The target was a nucleotidyltransferase domain-containing protein from Actinomycetota.

Target sequence: MRPAAVLERRRAERAGLLASARAFVARLPDALGLRAVAVFGSVARGDFNVWSDVDVLIVAEGLSDDYWSRLAALGDVPSGIEPVVWTSSEWSRQRARGNPIALEAERHGVWLVGSPEQLAV

Starting nanobody, numbered sequentially along its chain: EVQLVESGGGLVQPGGSLRLSCAASGVTFGIPGWGWFRQAPGKGREFVATHDIIDNSGRTNYADSVKGRFTISRDNAGNSVYLQMNSLRAEDTAVYYCLFLDTPDDDPPGGRFYWGQGTQVTVSS

The two are predicted to dock like this:
């Protein structure tokens, strides 16, 4: 396979993985009170393969203090989607701590909803 | 490295029972919350049961569709969780996944769930 064809296939594969994340986000319940959603990890960086999980950071206001209830509240989570579900205050604290998820999302994330600037306020 | 391995799935007739087991390795302390989710063909992953001891309460929760039929339990000595499944129905057919919770304040980053590979449960006459 020629180098240009390999790059074009890689872009299409990434677009497919991002499309699955967008479809997931479109189905998220309104009750979550979404502030922001970012794809992070290997798909966001571009160093994925077609079997890679799509890491999705969800920042929302309507979240329970019970983390199991957060996962249940997402509804249908497709195979291959790996959610991380934070409140705005958790985002702020983890960002301030230098948490790798927060830093990577801020630096390399593909923001499907909102932006890191909106969360900084 | 944390690994979760489910076992105990299989083929069973309606009304029958199965006991699923899940063992974790690579965990150096034994105080996670545990859960079971399932995925039927063509569906997303569905909540089944949780057992949370992070607050020392031993709190359990069940999906309405399994209440009274399924019981989650854990090994007090460590890193195993169980799902006793009684009065099984065709709609219980799914791959069953165990998982445990990492909280937002943990290091590495919290709010992450560690999932097993799944075990198939098939309820068919």
């Amino acid at each position: 396979m020629r180098p240009a064809a390999v790059l074009e296939r890689r872009r299409a594969e990434r677009a497919g993985l991002l499309a699955s994340a967008r479809a997931f986000v479109a189905r998220l319940p309104d009750a979550l009170g979404l502030r922001a959603v970012a794809v992070f990890g290997s798909v966001a960086r571009g160093d994925f393969n077609v079997w890679s999980d799509v890491d999705v950071l969800i920042v929302a206001e309507g979240l329970s203090d019970d983390y199991w209830s957060r996962l249940a509240a997402l509804g249908d989570v497709p195979s291959g989607i790996e959610p991380v579900v934070w409140t705005s205050s958790e985002w702020s604290r983890q960002r301030a701590r230098g948490n790798p998820i927060a830093l990577e999302a801020e630096r390399h994330g593909v923001w499907l909803v909102g932006s890191p600037e909106q969360l900084a306020v | 490295e944390v690994q979760l391995v489910e076992s105990g799935g299989g083929l069973v007739q309606p009304g029958g029972s199965l006991r699923l087991s899940c063992a974790a390795s690579g965990v150096t302390f034994g105080i996670p919350g545990w859960g079971w989710f399932r995925q039927a063909p063509g569906k997303g992953r569905e909540f089944v049961a949780t057992h949370d001891i992070i607050d020392n309460s031993g709190r359990t929760n069940y999906a309405d569709s399994v209440k009274g039929r399924f019981t989650i339990s854990r090994d007090n000595a460590g890193n195993s969780v169980y799902l006793q499944m009684n009065s099984l129905r065709a709609e219980d057919t799914a791959v069953y996944y165990c998982l445990f919770l990492d909280t937002p304040d943990d290091d590495p980053p919290g709010g992450r769930f560690y999932w097993g590979q799944g075990t198939q449960v098939t309820v068919s006459s």

All structures and binding outcomes here were computed, and none was measured.

Step 1 introduced T103M, P104G, G110R and F113W into the binder's CDR3, and the predicted verdict for binding was impairment. Neither this variant nor the start could be placed reliably on the target, so contacts offered no explanation. The start remained the baseline.

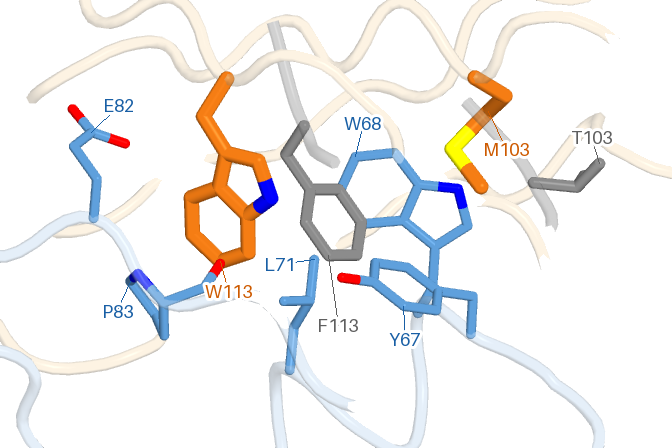
F113W and T103M with the target's Tyr67, Trp68 and Leu71, showing old side chains in gray, new ones in orange and target residues in blue. Here and below, any dashes link polar atoms that lie close in one sampled model; only those that persist from model to model count as bonds in the text.

In step 2, introducing D105S and G110R lowered predicted binding. Removing an acid and adding a base made CDR3 more positive, but its placement stayed uncertain.

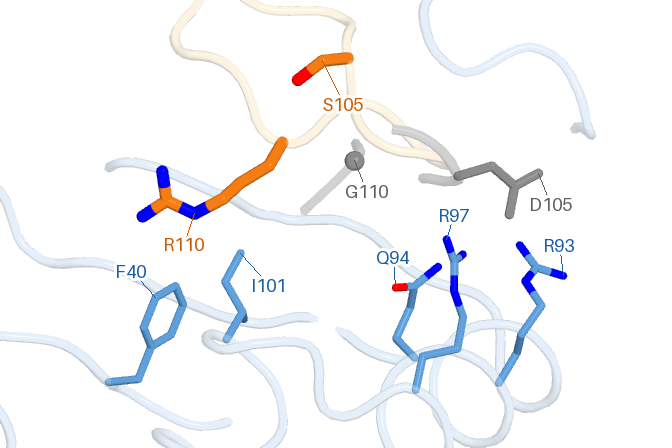
G110R and D105S with the target's Phe40, Arg93 and Arg97.

Step 3 combined G35V in CDR1 with L101M and R112Y in CDR3, yielding a binder expected to grip less firmly than the baseline. Its more hydrophobic loops found no dependable fit.

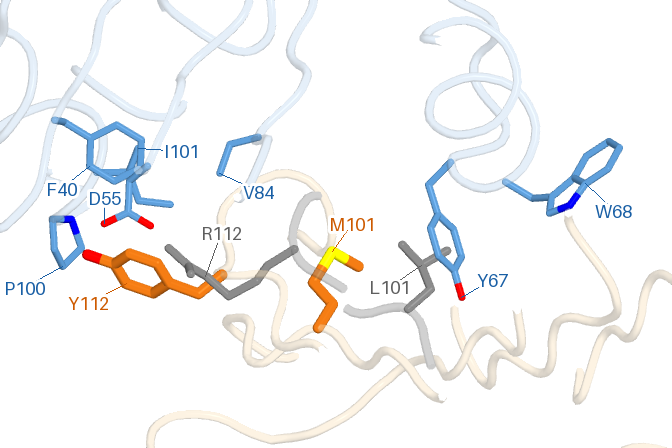
R112Y and L101M with the target's Asp55, Tyr67 and Trp68.

With G35R and G111L in step 4, predicted binding went down. Both edits replaced flexible glycines with bulky residues, but without a trustworthy complex the cause remained unknown.

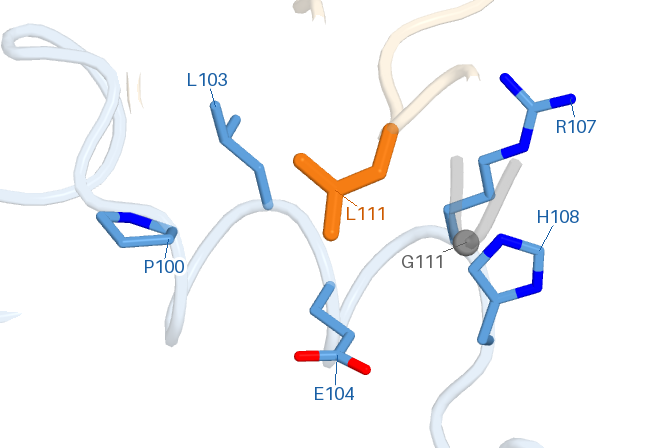
G111L with the target's Pro100, Leu103 and Glu104, the old binder overlaid on the new pose.

The step 5 edits, L99S, F100L, D105T and F113L, compromised predicted affinity. They stripped aromatic rings and a charge from CDR3 without settling how it docked.

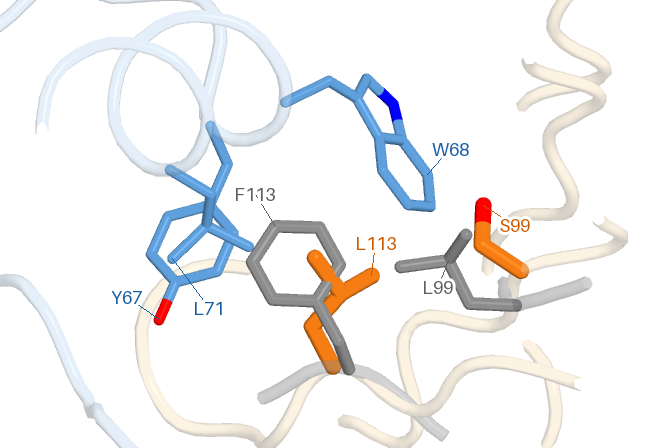
F113L and L99S with the target's Tyr67, Trp68 and Leu71.

In step 6, L99F, T103G and R112K amounted to an affinity-reducing change in the model. These CDR3 edits also left the pose unresolved, and the start was still the baseline.

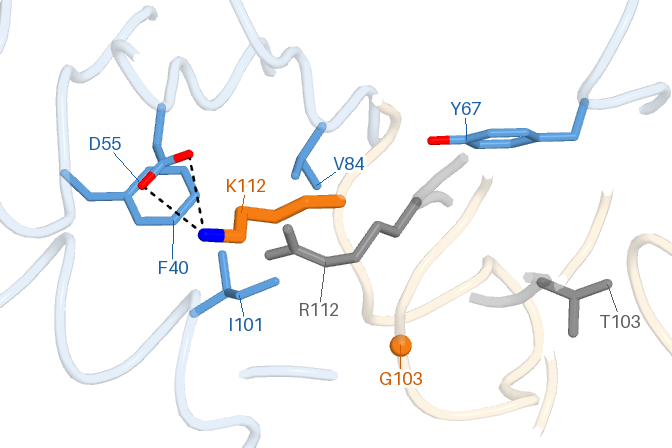
R112K and T103G with the target's Phe40, Asp55 and Tyr67.

When step 7 introduced L99V, L101Y, D105F and P109Q, the predicted verdict was a large improvement. A credible complex appeared. The binder's Val99 rested against the target's Trp68, and its Tyr101 against Tyr67 and Trp68, helical aromatics well suited to nonpolar packing. The binder's Phe105 lay along the target's Arg97 and Asn99, while Gln109 met the target's Glu90. No single edit could be credited, and all four entered the new baseline.

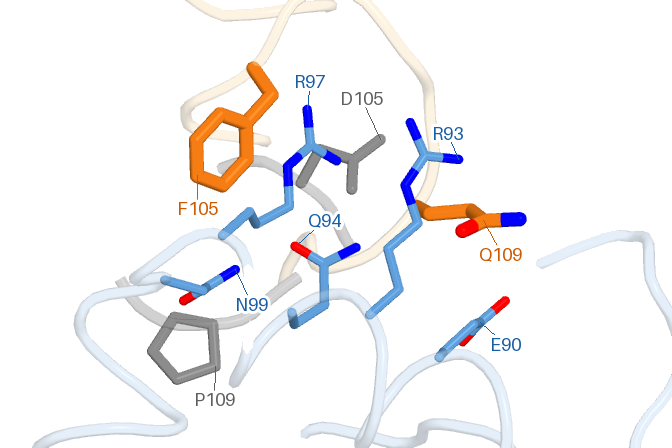
P109Q and D105F with the target's Glu90, Arg97 and Asn99, the old binder overlaid on the new pose.

Introducing P32K in CDR1 and I54F in CDR2 in step 8 raised predicted binding. The binder's Lys32 grazed the target's Tyr67, whereas proline had made no lasting contact. Phe54 took over isoleucine's packing on that tyrosine, perhaps offering a better ring-to-ring fit. Elsewhere, the binder's Phe29 reached the target's Pro100, and Gln109 and the Gly110 backbone gained hydrogen bonds to the target's Arg93 and Glu90, respectively. Both edits joined the baseline.

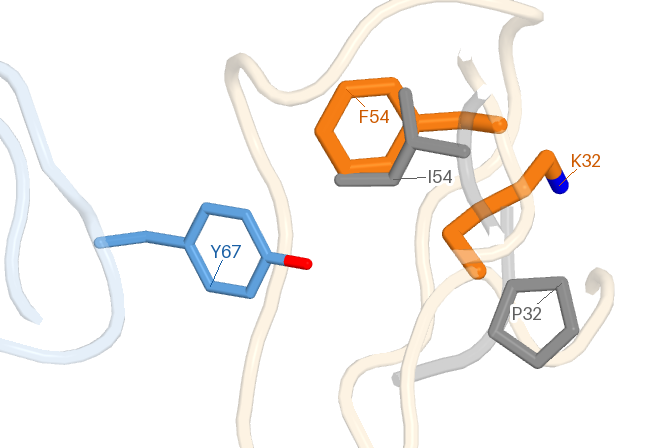
I54F and P32K with the target's Tyr67.

Step 9's reversions, F54I and F105D, yielded a binder predicted to grip far less firmly. Ile54 still touched the target's Tyr67, but Asp105 lost the ring's contacts with the target's Arg97 and Asn99. The binder's Pro108 also left Tyr67. New hydrogen bonds from CDR3 apparently could not replace the lost packing.

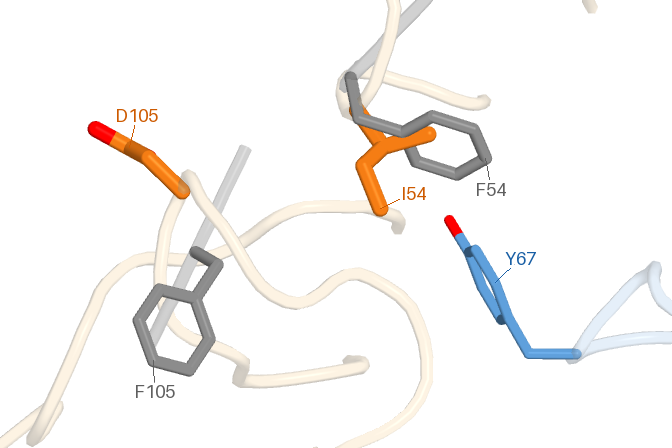
F105D and F54I with the target's Tyr67, the old binder overlaid on the new pose.

With G33E and Y101H in step 10, predicted binding fell. The binder's Glu33, in CDR1, pressed on the target's Trp68, which glycine had only brushed, and His101 met both Tyr67 and Trp68. However, the binder's Asp52 lost its hydrogen bonds to that pair. More polar side chains may have suited the aromatic patch poorly despite touching more of it.

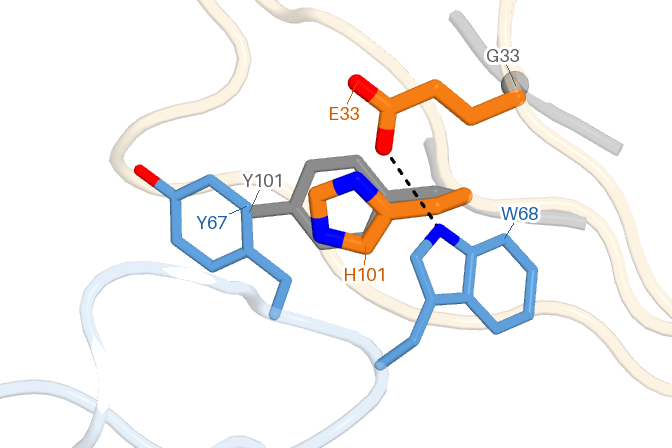
Y101H and G33E with the target's Tyr67 and Trp68.

In step 11, G33L and G111K severely compromised predicted affinity, and no reliable pose survived. The binder's Gly33 had sat beside the target's Tyr67 and Trp68, and its Gly111 backbone had hydrogen-bonded to Trp86. Either site may have lacked room for a large side chain.

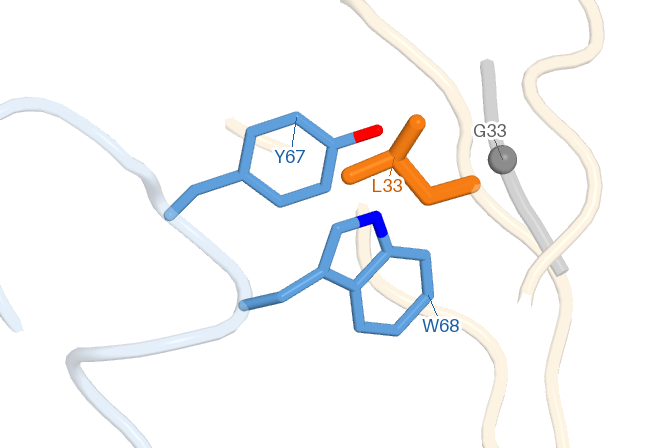
G33L with the target's Tyr67 and Trp68, the variant overlaid on the earlier design's pose.

The step 12 pair, Y101L and F105D, was a strongly affinity-reducing change in the model. Leu101 still packed against the target's Tyr67 and added Trp68, but Asp105 merely skimmed the target's Arg97. The binder's Gly110 and Gly111 lost their backbone hydrogen bonds to the target's Glu90 and Trp86, suggesting that the rings had helped seat CDR3.

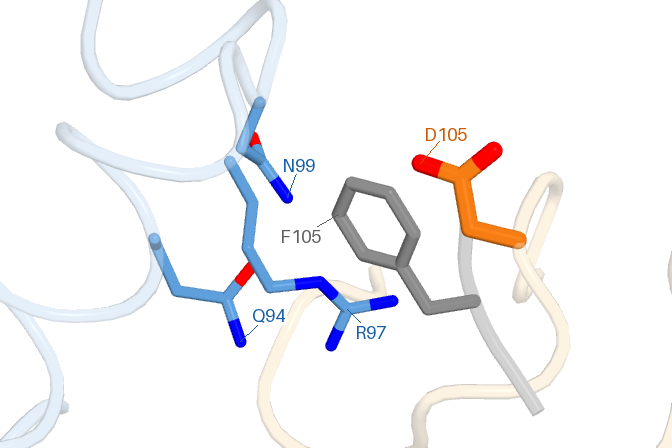
F105D with the target's Gln94, Arg97 and Asn99.

When step 13 introduced F29N in CDR1 and D52S in CDR2, the predicted verdict was essentially no change. Asn29 gave up phenylalanine's contact with the target's Pro100, while Ser52 kept the hydrogen bond to the target's Tyr67 but not to Trp68. The lost contacts seemed dispensable. The step 8 design stayed the baseline.

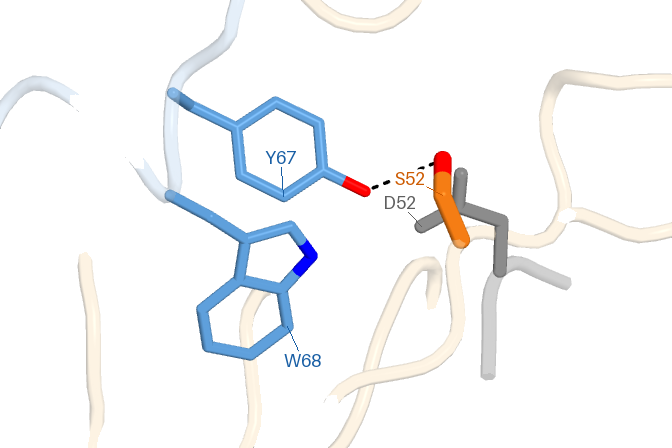
D52S with the target's Tyr67 and Trp68.

Introducing T50F, F105A and R112K in step 14 lowered predicted binding sharply, and the pose shifted. Phe50, in CDR2, touched the target's Trp68 as threonine had, but Ala105 no longer reached the target's Arg97 or Asn99. Lys112 kept arginine's salt bridge to the target's Asp55 while losing its packing on Val84 and Ile101. Preserving the charge pair was apparently insufficient.

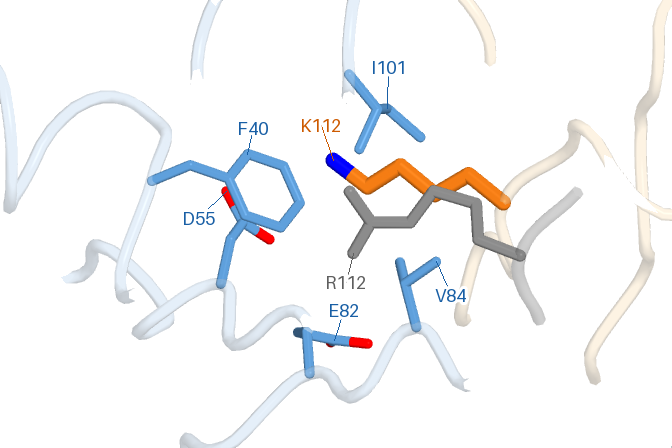
R112K with the target's Asp55, Val84 and Ile101.

Step 15 combined W34V, F105D and D107E, yielding a binder expected to grip less firmly. Position 34, in CDR1, stayed marginal to the target's Trp68. Asp105 formed a salt bridge with the target's Arg97, but Glu107 bridged only to Arg93, whereas the binder's Asp107 had engaged both arginines. The new ion pair probably made a poor substitute for ring packing.

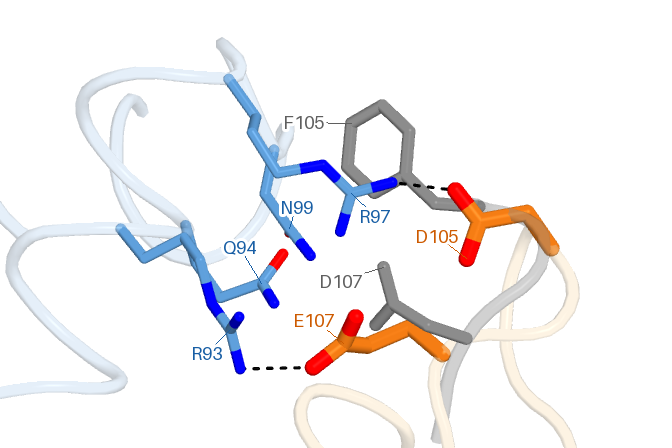
D107E and F105D with the target's Arg93, Arg97 and Asn99.

With G33A, P104Y and R112Q in step 16, predicted binding went up. Alanine's methyl group turned a glancing contact into packing on the target's Tyr67 and Trp68. Tyr104 extended proline's contact with the target's Pro100 to Asn99 and Ile101. Gln112 traded the salt bridge with the target's Asp55 for a hydrogen bond, bonded to the Glu82 backbone, and packed against Phe40, Glu82 and Val84. The framework also gained hydrogen bonds. A closer overall fit probably outweighed the lost charge pair, and all three edits entered the baseline.

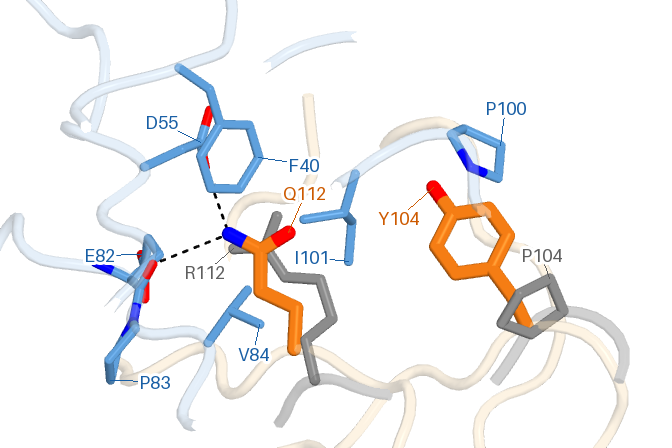
R112Q and P104Y with the target's Asp55, Glu82, Pro100 and Ile101.

The step 17 edits, V99L, Y101L, Q109F and Q112R, greatly compromised predicted affinity. Leu99 reached the target's Leu71 as well as Trp68, and Leu101 stayed on Tyr67. Phe109 packed broadly but could not reproduce glutamine's hydrogen bonds to the target's Arg70 and Asp65 backbone. Arg112 restored the salt bridge to the target's Asp55 but lost Glu82. Added bulk may have displaced well-matched polar contacts.

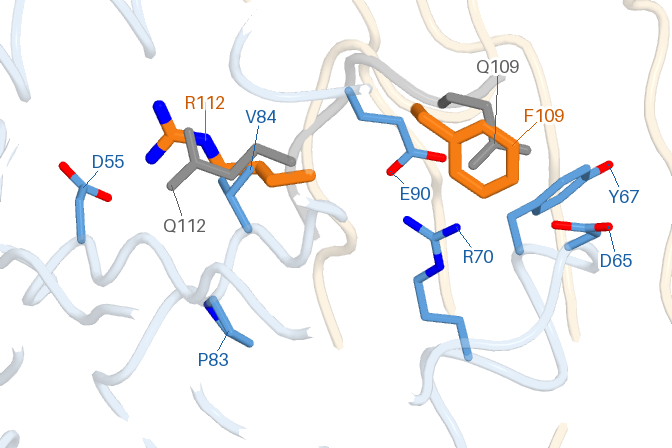
Q109F and Q112R with the target's Asp55, Asp65, Arg70 and Glu90.

In step 18, Y101W, Q112D and F113S made a strongly affinity-reducing change in the model. The binder moved to a different pose, with Trp101 against the target's Pro3, Val6 and Leu7. Ser113 retained neither phenylalanine's packing on the target's Tyr67, Trp68, Leu71 and Pro83 nor its backbone bond to Pro83. Asp112 only brushed the target's Leu7, and at the old site it might have repelled Asp55 and Glu82.

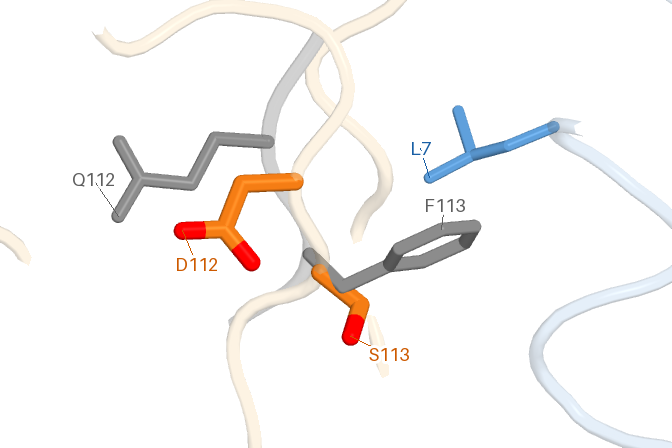
Q112D and F113S with the target's Leu7, the old binder overlaid on the new pose.

The best design came from step 16 and was predicted to bind far better than the start. It carried P32K, G33A, I54F, L99V, L101Y, P104Y, D105F, P109Q and R112Q.

Final sequence: EVQLVESGGGLVQPGGSLRLSCAASGVTFGIKAWGWFRQAPGKGREFVATHDIFDNSGRTNYADSVKGRFTISRDNAGNSVYLQMNSLRAEDTAVYYCVFYDTYFDDPQGGQFYWGQGTQVTVSS

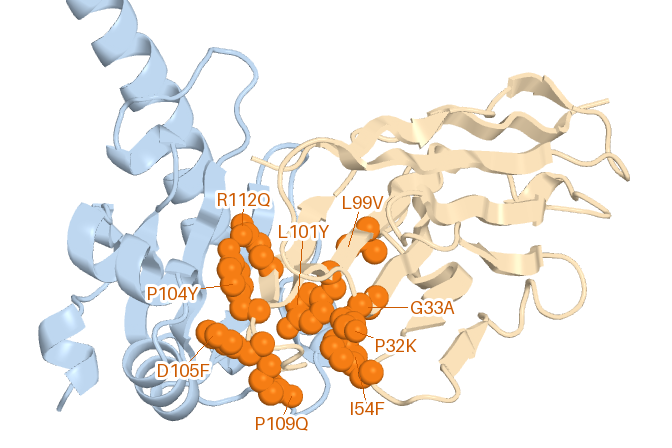
The whole final complex, with the target pale blue, the binder pale orange and side chains differing from the start as orange spheres.

Although no edit was tested alone, the predictions favored a snug, largely nonpolar cover for the target's Tyr67 and Trp68. The binder supplied it through aromatic Phe54, Tyr101 and Phe113, with compact Ala33 and Val99. They also favored rings at binder positions 104 and 105, spanning the target's Arg97 and Asn99 to Ile101.

Around that packing, the preferred polar residues were binder Asp107 facing the target's Arg93 and Arg97, Gln109 bonding to its Arg70 and Asp65 backbone, and Gln112 beside its Asp55 and Glu82. The predictions argued against combinations that removed the rings at binder positions 101, 105 or 113, put large side chains at 33 or 111, or gave up well-fitted contacts for a salt bridge.